User: What is the target, and where does the antibody sit on it?

Target sequence: MNNIESVAIERFQTRSPIDLDSCQLNRELVGSRVVMVIDCPSTEKCHQLWRDRYLLMRRCLDLWLAHQIVISYKGHPYGRTPMRQSLA

Starting heavy and light variable domains: VH: EVQLVQSGAEVKKPGSSVKVSCKASGGTFSDSNISWVRQAPGQGLEWMGVIFLNIGPPNYAQKFQGRVTITADESTSTAYMELSSLRSEDTAVYYCARPYYDDETGERVTYWGQGTLVTVSS VL: NFMLTQPHSVSESPGKTVTISCTRSSGSIRSNPVQWYQQRPGSAPTTVIYDDSNRPSGVPDRFSGSIDSSSNSASLTISGLKTEDEADYYCQSVDSILFTAVFGGGTKLTVL

Structure prediction before any mutation:
């Protein structure tokens, strides 16, 4: 992970209202749009993040990080927030 | 009610520094970002930098890297922009701007301070 | 970084419709949301469109925003022009890789 991406991920985790320390985080381009991918160590963590997904989306908006959250478990998709051209 | 109130106009000599303040009220200060934007007379808006409050160091436009310092004081809900080595072309109105998320409507609207005129002249 | 290019000025008569373009120089206009600000003489900017097409409360529905991928641009459209719409208009977006904001050069709207 390059320095720019390391900073982005560190910002997302810093003072996060939801514990992300057990997750693997990266940003990806889907088409032309930046997506925050959160890979969970358990399905229980997936459920927690999915319950709070709009809190995580607001954080992505406030920090200029991403347009969609993708939650996965061992690389298998668990859920995606709606892809937004404009973040709400 | 969201408000951003900036410090008063300043007249500065070339080579000096200026520090403009921006006091926020309404909303939670620590959960947002604050940008600084300037506008020279008759010109457009020029972004200078952003601070993501309590998250890490600010990010600056390349043009101002090395001359601008953006800071914040959570205890007073105040952000600051300091511009050093002032030149006559730094004469401008300096604005702070902050997005506000309205939990009731879901709106994300940027609010602007009233502006601070900084005049750099001999 | 990328640039956002706007026409320097546009003019139109009261009651008519004007469109102000905002073209992104590199990367896709869809990569990050576009805001539009109105600035009347002597005043701070105010938001008329956020997130490409959303109107804040209090902004008349004759203001609309849109995105056109084929021209790599955003547009602000003002229908039913009124003399109070005479102002400067700026588009704005961000670069999520560099954590920078970019403003268009601004468009002076004259209502004659």

Reply: The target is a DUF721 domain-containing protein from Oscillatoriales. Its site centres on Trp64, a loop residue that both antibody chains surround, with Arg11, Arg58 and Asp62 on nearby helices. All structures and binding changes here are computed predictions, unconfirmed by measurement.

Numbering is sequential along each chain. Antibody residues are marked heavy or light; unmarked ones are the target's. Each round is compared with the reference, the best design so far, which changes only when outranked.

User: What comes of heavy aspartate 31 to glutamate, heavy proline 57 to leucine and light asparagine 32 to alanine?

Reply: This variant is expected to be a stronger binder and becomes the reference. Heavy Leu57 lies against Ile4 and Val7, while the backbone hydrogen bond to Arg11 passes from heavy position 57 to heavy Ile55. The other replaced positions keep their contacts. Covering a hydrophobic helix face plausibly helps, though no replacement is isolated.

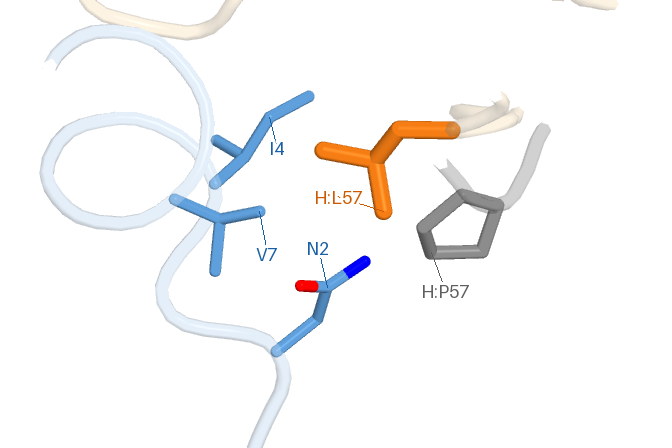
Heavy proline 57 to leucine near Ile4 and Val7, with the old side chain gray, the new orange and target residues blue. Only one of the repeated predictions is pictured each time, with dashes for its possible hydrogen bonds; some don't hold up in repeat predictions, and the text doesn't count them.

User: And light phenylalanine 99 to isoleucine?

Reply: It is predicted to be tolerated, without gain. The smaller side chain gives up Ile4 and Arg27 but still meets Glu5, Trp64 and Leu65, which may be enough.

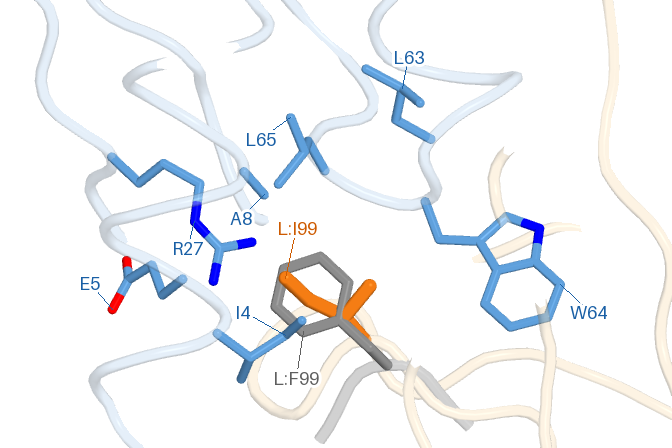
Light phenylalanine 99 to isoleucine, with Ile4, Trp64 and Leu65.

User: Suppose that replacement comes with heavy aspartate 103 to tryptophan and light serine 96 to glutamine?

Reply: The variant is about level by the score. Heavy position 103 loses its salt bridge to Arg58, and light Gln96 trades hydrogen bonds with Trp64 and His67 for packing on Trp64 and Ala66. New hydrogen bonds from light Ser31 and light Ile97 may compensate.

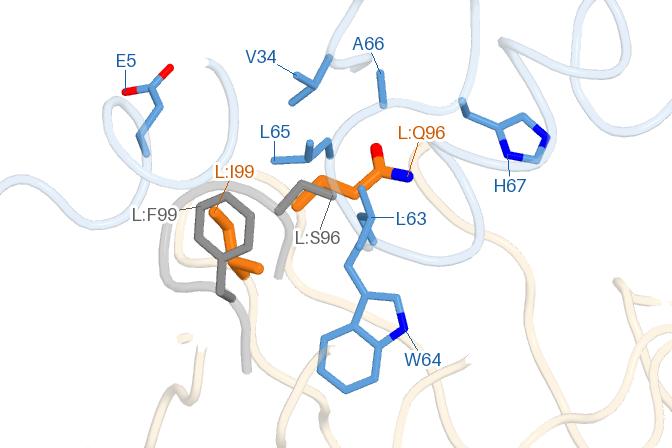
Light phenylalanine 99 to isoleucine and serine 96 to glutamine, near Val34 and Trp64.

User: What about heavy glycine 106 to glutamate, light alanine 32 to arginine and light valine 94 to methionine?

Reply: Together they are predicted to be severely damaging. Light Arg32 only grazes His67, where alanine fitted against it, and light Ser96 loses its hydrogen bond there. Light Met94 still meets Trp64, and heavy Glu106 hardly reaches the target. Crowding around the Trp64 loop is a possible cause.

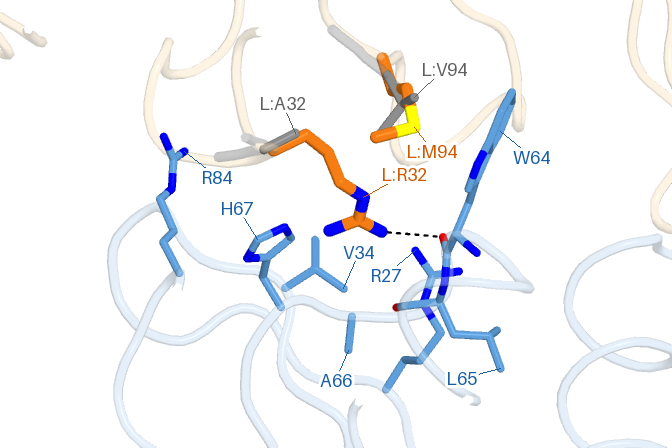
Light alanine 32 to arginine and valine 94 to methionine, near Trp64 and His67.

User: How does heavy leucine 57 to valine fare?

Reply: Predicted binding is essentially unchanged. Valine keeps Ile4 and loses Val7, suggesting that the longer reach is dispensable.

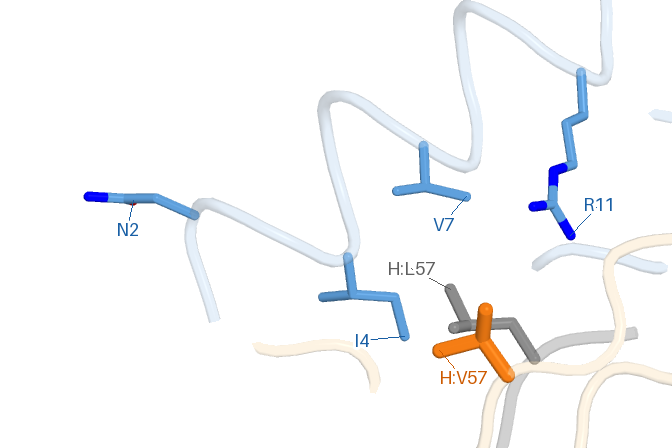
Heavy leucine 57 to valine, beside Ile4 and Val7.

User: And light threonine 100 to valine?

Reply: It is predicted to be tolerated, with no benefit. Either residue only brushes Trp64, so the hydroxyl probably contributes little.

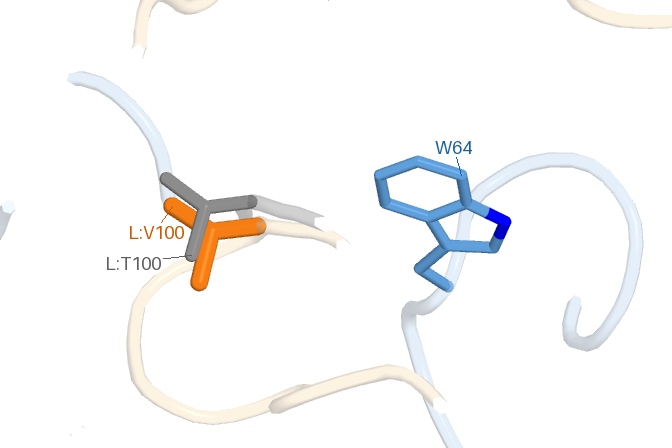
Light threonine 100 to valine, with Trp64.

User: What follows from heavy arginine 108 to tryptophan, light arginine 30 to glutamine and light valine 94 to leucine?

Reply: A weaker binder is expected. The three positions keep their respective partners, Leu61, Arg33 and Trp64, and light Gln30 even removes a like charge beside Arg33. Heavy Ile55 loses its backbone bond to Arg11, but the contacts do not clearly explain the decline.

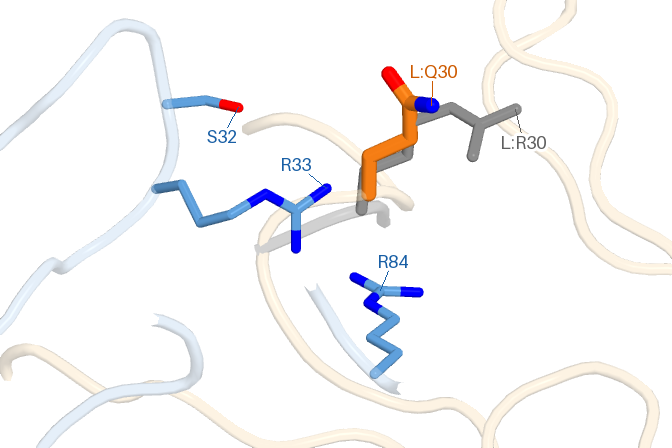
Light arginine 30 to glutamine, near Ser32 and Arg33.

User: Take light alanine 32 to methionine, light threonine 100 to tryptophan and light alanine 101 to isoleucine.

Reply: By the score, this round roughly ties with the reference. Light Met32 leaves His67 for Leu61, Trp64 and Ala66, while the other two find no new partners. The added packing may offset hydrogen bonds lost from light Ser96 to Trp64 and from heavy Ile55 to Arg11.

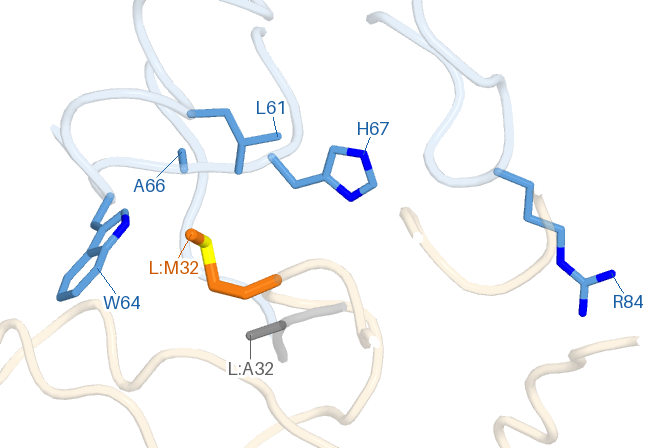
Light alanine 32 to methionine, with Leu61, Trp64 and Ala66.

User: What does heavy serine 32 to leucine do?

Reply: It is predicted to be damaging. Leucine presses against Asp62, which serine scarcely reached, and heavy Ile55 loses Leu63 and its Arg11 bond while gaining Val7. A greasy group may be a poor neighbour for a carboxylate that needs water or polar partners.

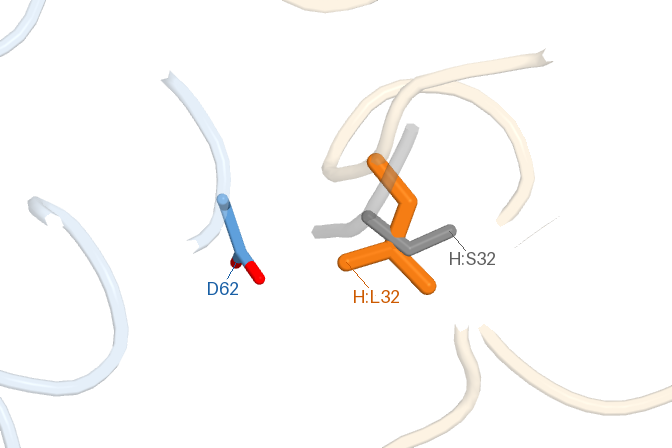
Heavy serine 32 to leucine, beside Asp62.

User: And heavy valine 50 to tyrosine?

Reply: That variant is far inferior by the score. Tyrosine still contacts Trp64, but the heavy Asp103 salt bridge to Arg58 and the heavy Ile55 bond to Arg11 disappear, despite some new contacts elsewhere. The large ring probably fits beside Trp64 only by shifting the interface.

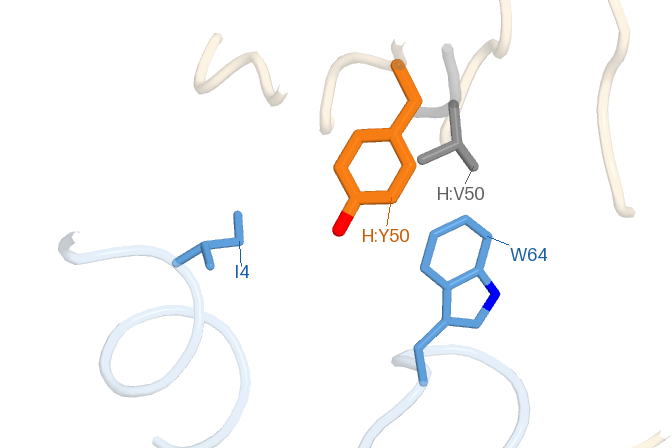
Heavy valine 50 to tyrosine, with Ile4 and Trp64.

User: How about heavy serine 32 to arginine, heavy asparagine 54 to glutamine and light phenylalanine 99 to tyrosine?

Reply: This is expected to be a much weaker binder. Heavy Arg32 finds no lasting partner, light Tyr99 loses Arg27 and Leu65, and heavy Gln54 exchanges a backbone bond to Arg15 for one to Arg11 and touches Leu63. Heavy Ile55 loses those same two interactions. The blame cannot be assigned to one replacement.

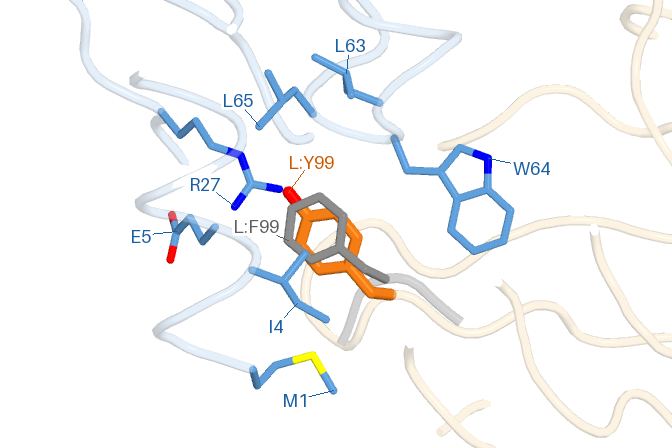
Light phenylalanine 99 to tyrosine, near Arg27, Trp64 and Leu65.

User: What about heavy asparagine 54 to glutamine alone?

Reply: It is predicted to be advantageous and enters the reference. In place of the backbone bond to Arg15, the longer amide reaches Arg59, packing and hydrogen bonding there. The previous round's drop therefore probably arises from the other replacements or from the combination.

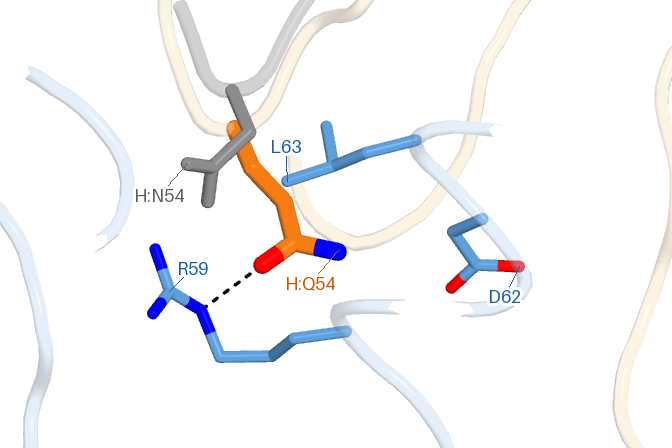
Heavy asparagine 54 to glutamine, with Arg59, Asp62 and Leu63.

User: Then heavy glutamine 54 to methionine, heavy glycine 56 to aspartate and heavy tyrosine 101 to histidine?

Reply: The result is superior by the score, and all three are carried forward. Heavy Met54 gives up the hydrogen bond but lies across Arg59, Asp62 and Leu63. Heavy Asp56 keeps the backbone bond to Arg11, and heavy His101 stays against Arg58. Broader packing and a negative charge near Arg11 could both contribute.

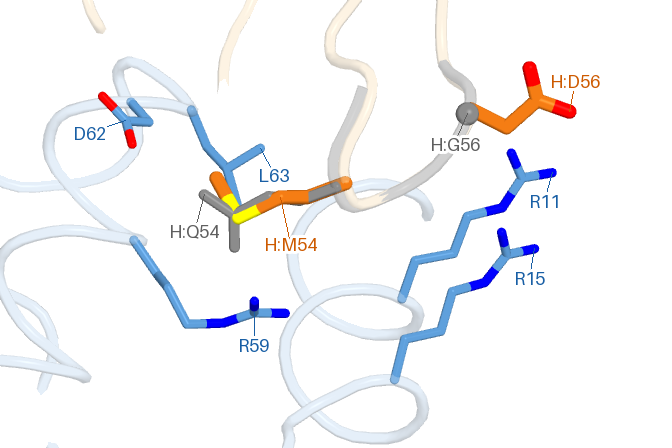
Heavy glutamine 54 to methionine and glycine 56 to aspartate, near Arg11, Arg59 and Leu63.

User: What happens with light alanine 32 to histidine, light serine 96 to tyrosine and light threonine 100 to isoleucine?

Reply: Expected binding stays about the same. Light Tyr96 loses the hydrogen bond to Trp64's backbone but spreads over Val34 and the loop from Trp64 to His67, perhaps an even trade. The other two remain at the fringe.

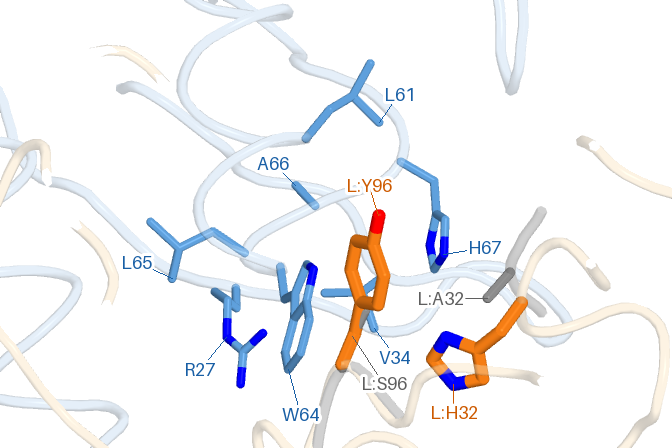
Light serine 96 to tyrosine and alanine 32 to histidine, with Val34, Trp64 and His67.

User: And light phenylalanine 99 to leucine?

Reply: Leucine is predicted to be tolerated, leaving the reference in place. It holds Ile4, Trp64 and Leu65 while releasing Glu5, Ala8 and Arg27. As with isoleucine, a hydrophobic side chain seems sufficient without a ring.

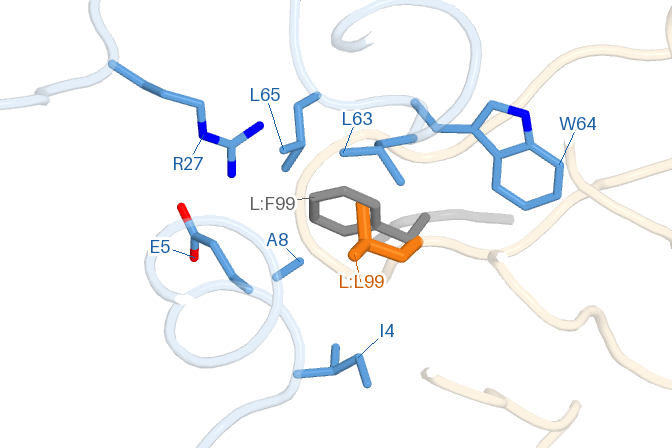
Light phenylalanine 99 to leucine, near Ile4, Trp64 and Leu65.

User: How do heavy histidine 101 to glutamate, light arginine 30 to tyrosine and light phenylalanine 99 to tryptophan compare?

Reply: The combination is inferior by the score. Heavy Glu101 gains a salt bridge to Arg58, light Tyr30 keeps the backbone bond to Arg33, and light Trp99 loses Ala8 but bonds to Leu63's backbone. These mostly attractive contacts leave the result unexplained.

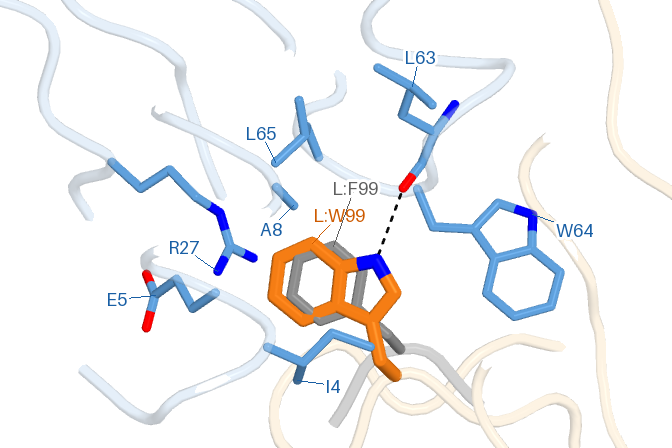
Light phenylalanine 99 to tryptophan, with Ala8, Leu63 and Trp64.

User: What of heavy asparagine 33 to aspartate, heavy serine 35 to methionine and heavy phenylalanine 52 to asparagine?

Reply: A far weaker binder is expected. Heavy position 33 loses its hydrogen bond to Asp62's backbone, heavy Asn52 keeps Leu63 but not Trp64, and heavy Met35 makes no stable contact. Exchanging a hydrogen bond donor for an acid beside Asp62 and uncovering Trp64 are both plausible costs.

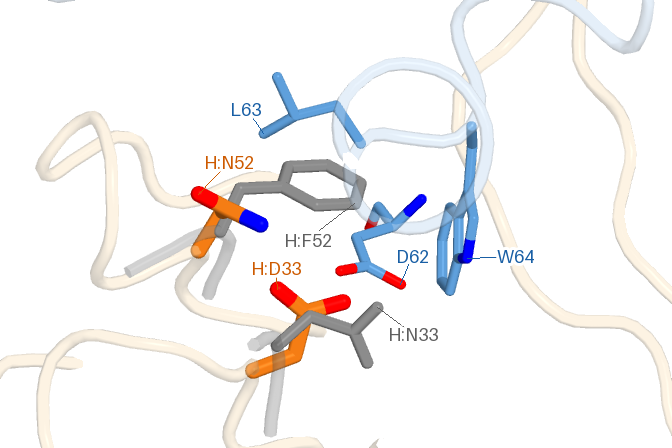
Heavy phenylalanine 52 to asparagine and asparagine 33 to aspartate, near Asp62, Leu63 and Trp64.

User: And light isoleucine 29 to methionine, light alanine 32 to leucine and light proline 33 to glutamate?

Reply: They are predicted to be tolerated, with no advantage. Light Glu33 settles against His67 and Arg84, perhaps balancing light Ser31's lost backbone bond to His67. Neither of the other two steadily engages the target.

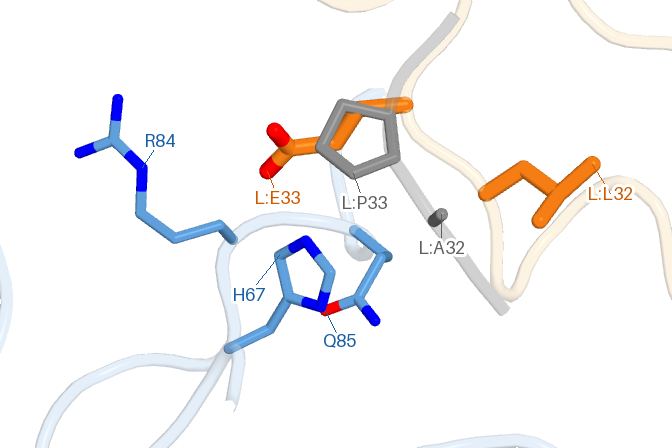
Light proline 33 to glutamate and alanine 32 to leucine, with His67 and Arg84.

User: Which design ranks highest overall?

Reply: The one with heavy Glu31, Met54, Asp56, Leu57 and His101, plus light Ala32. It is expected to be a much stronger binder than the start, and its interface is modelled with confidence.

Its sequences: VH: EVQLVQSGAEVKKPGSSVKVSCKASGGTFSESNISWVRQAPGQGLEWMGVIFLMIDLPNYAQKFQGRVTITADESTSTAYMELSSLRSEDTAVYYCARPYHDDETGERVTYWGQGTLVTVSS VL: NFMLTQPHSVSESPGKTVTISCTRSSGSIRSAPVQWYQQRPGSAPTTVIYDDSNRPSGVPDRFSGSIDSSSNSASLTISGLKTEDEADYYCQSVDSILFTAVFGGGTKLTVL

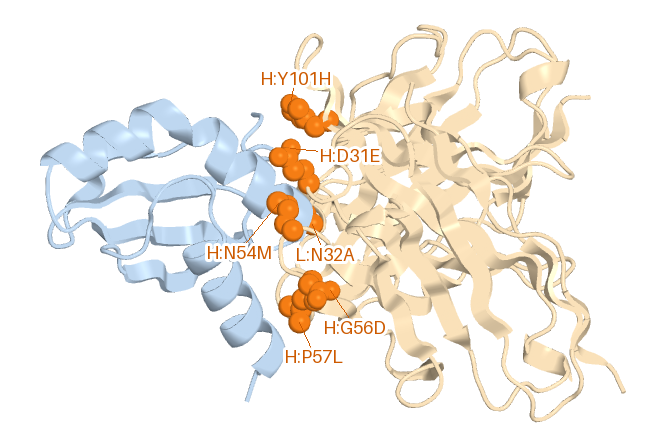
The whole final complex, with the target pale blue, the binder pale orange and side chains that differ from the start as orange spheres.

User: So what does this target want from a binder?

Reply: The predictions favor a hydrophobic enclosure for Trp64, built from heavy Trp47, Val50 and Phe52 and light Val94 and Phe99. Heavy position 50 does much better with compact valine than tyrosine, whereas light position 99 accepts phenylalanine, leucine or isoleucine.

Along the helices, they favor a long, flexible side chain at heavy 54 that reaches Arg59, and leucine or valine at heavy 57 against Ile4. Polar contacts surround this core: heavy Asn33 and Arg108 with Asp62, the heavy Ile55 and Asp56 backbones with Arg11, and heavy Asp103 with Arg58, though that bridge is lost without net cost in one combination.

They disfavor leucine at heavy 32 and tyrosine at heavy 50. Arginine at position 32 of either chain, larger residues at light 94, and removing heavy Asn33 and Phe52 also warrant caution, although that evidence comes only from grouped replacements.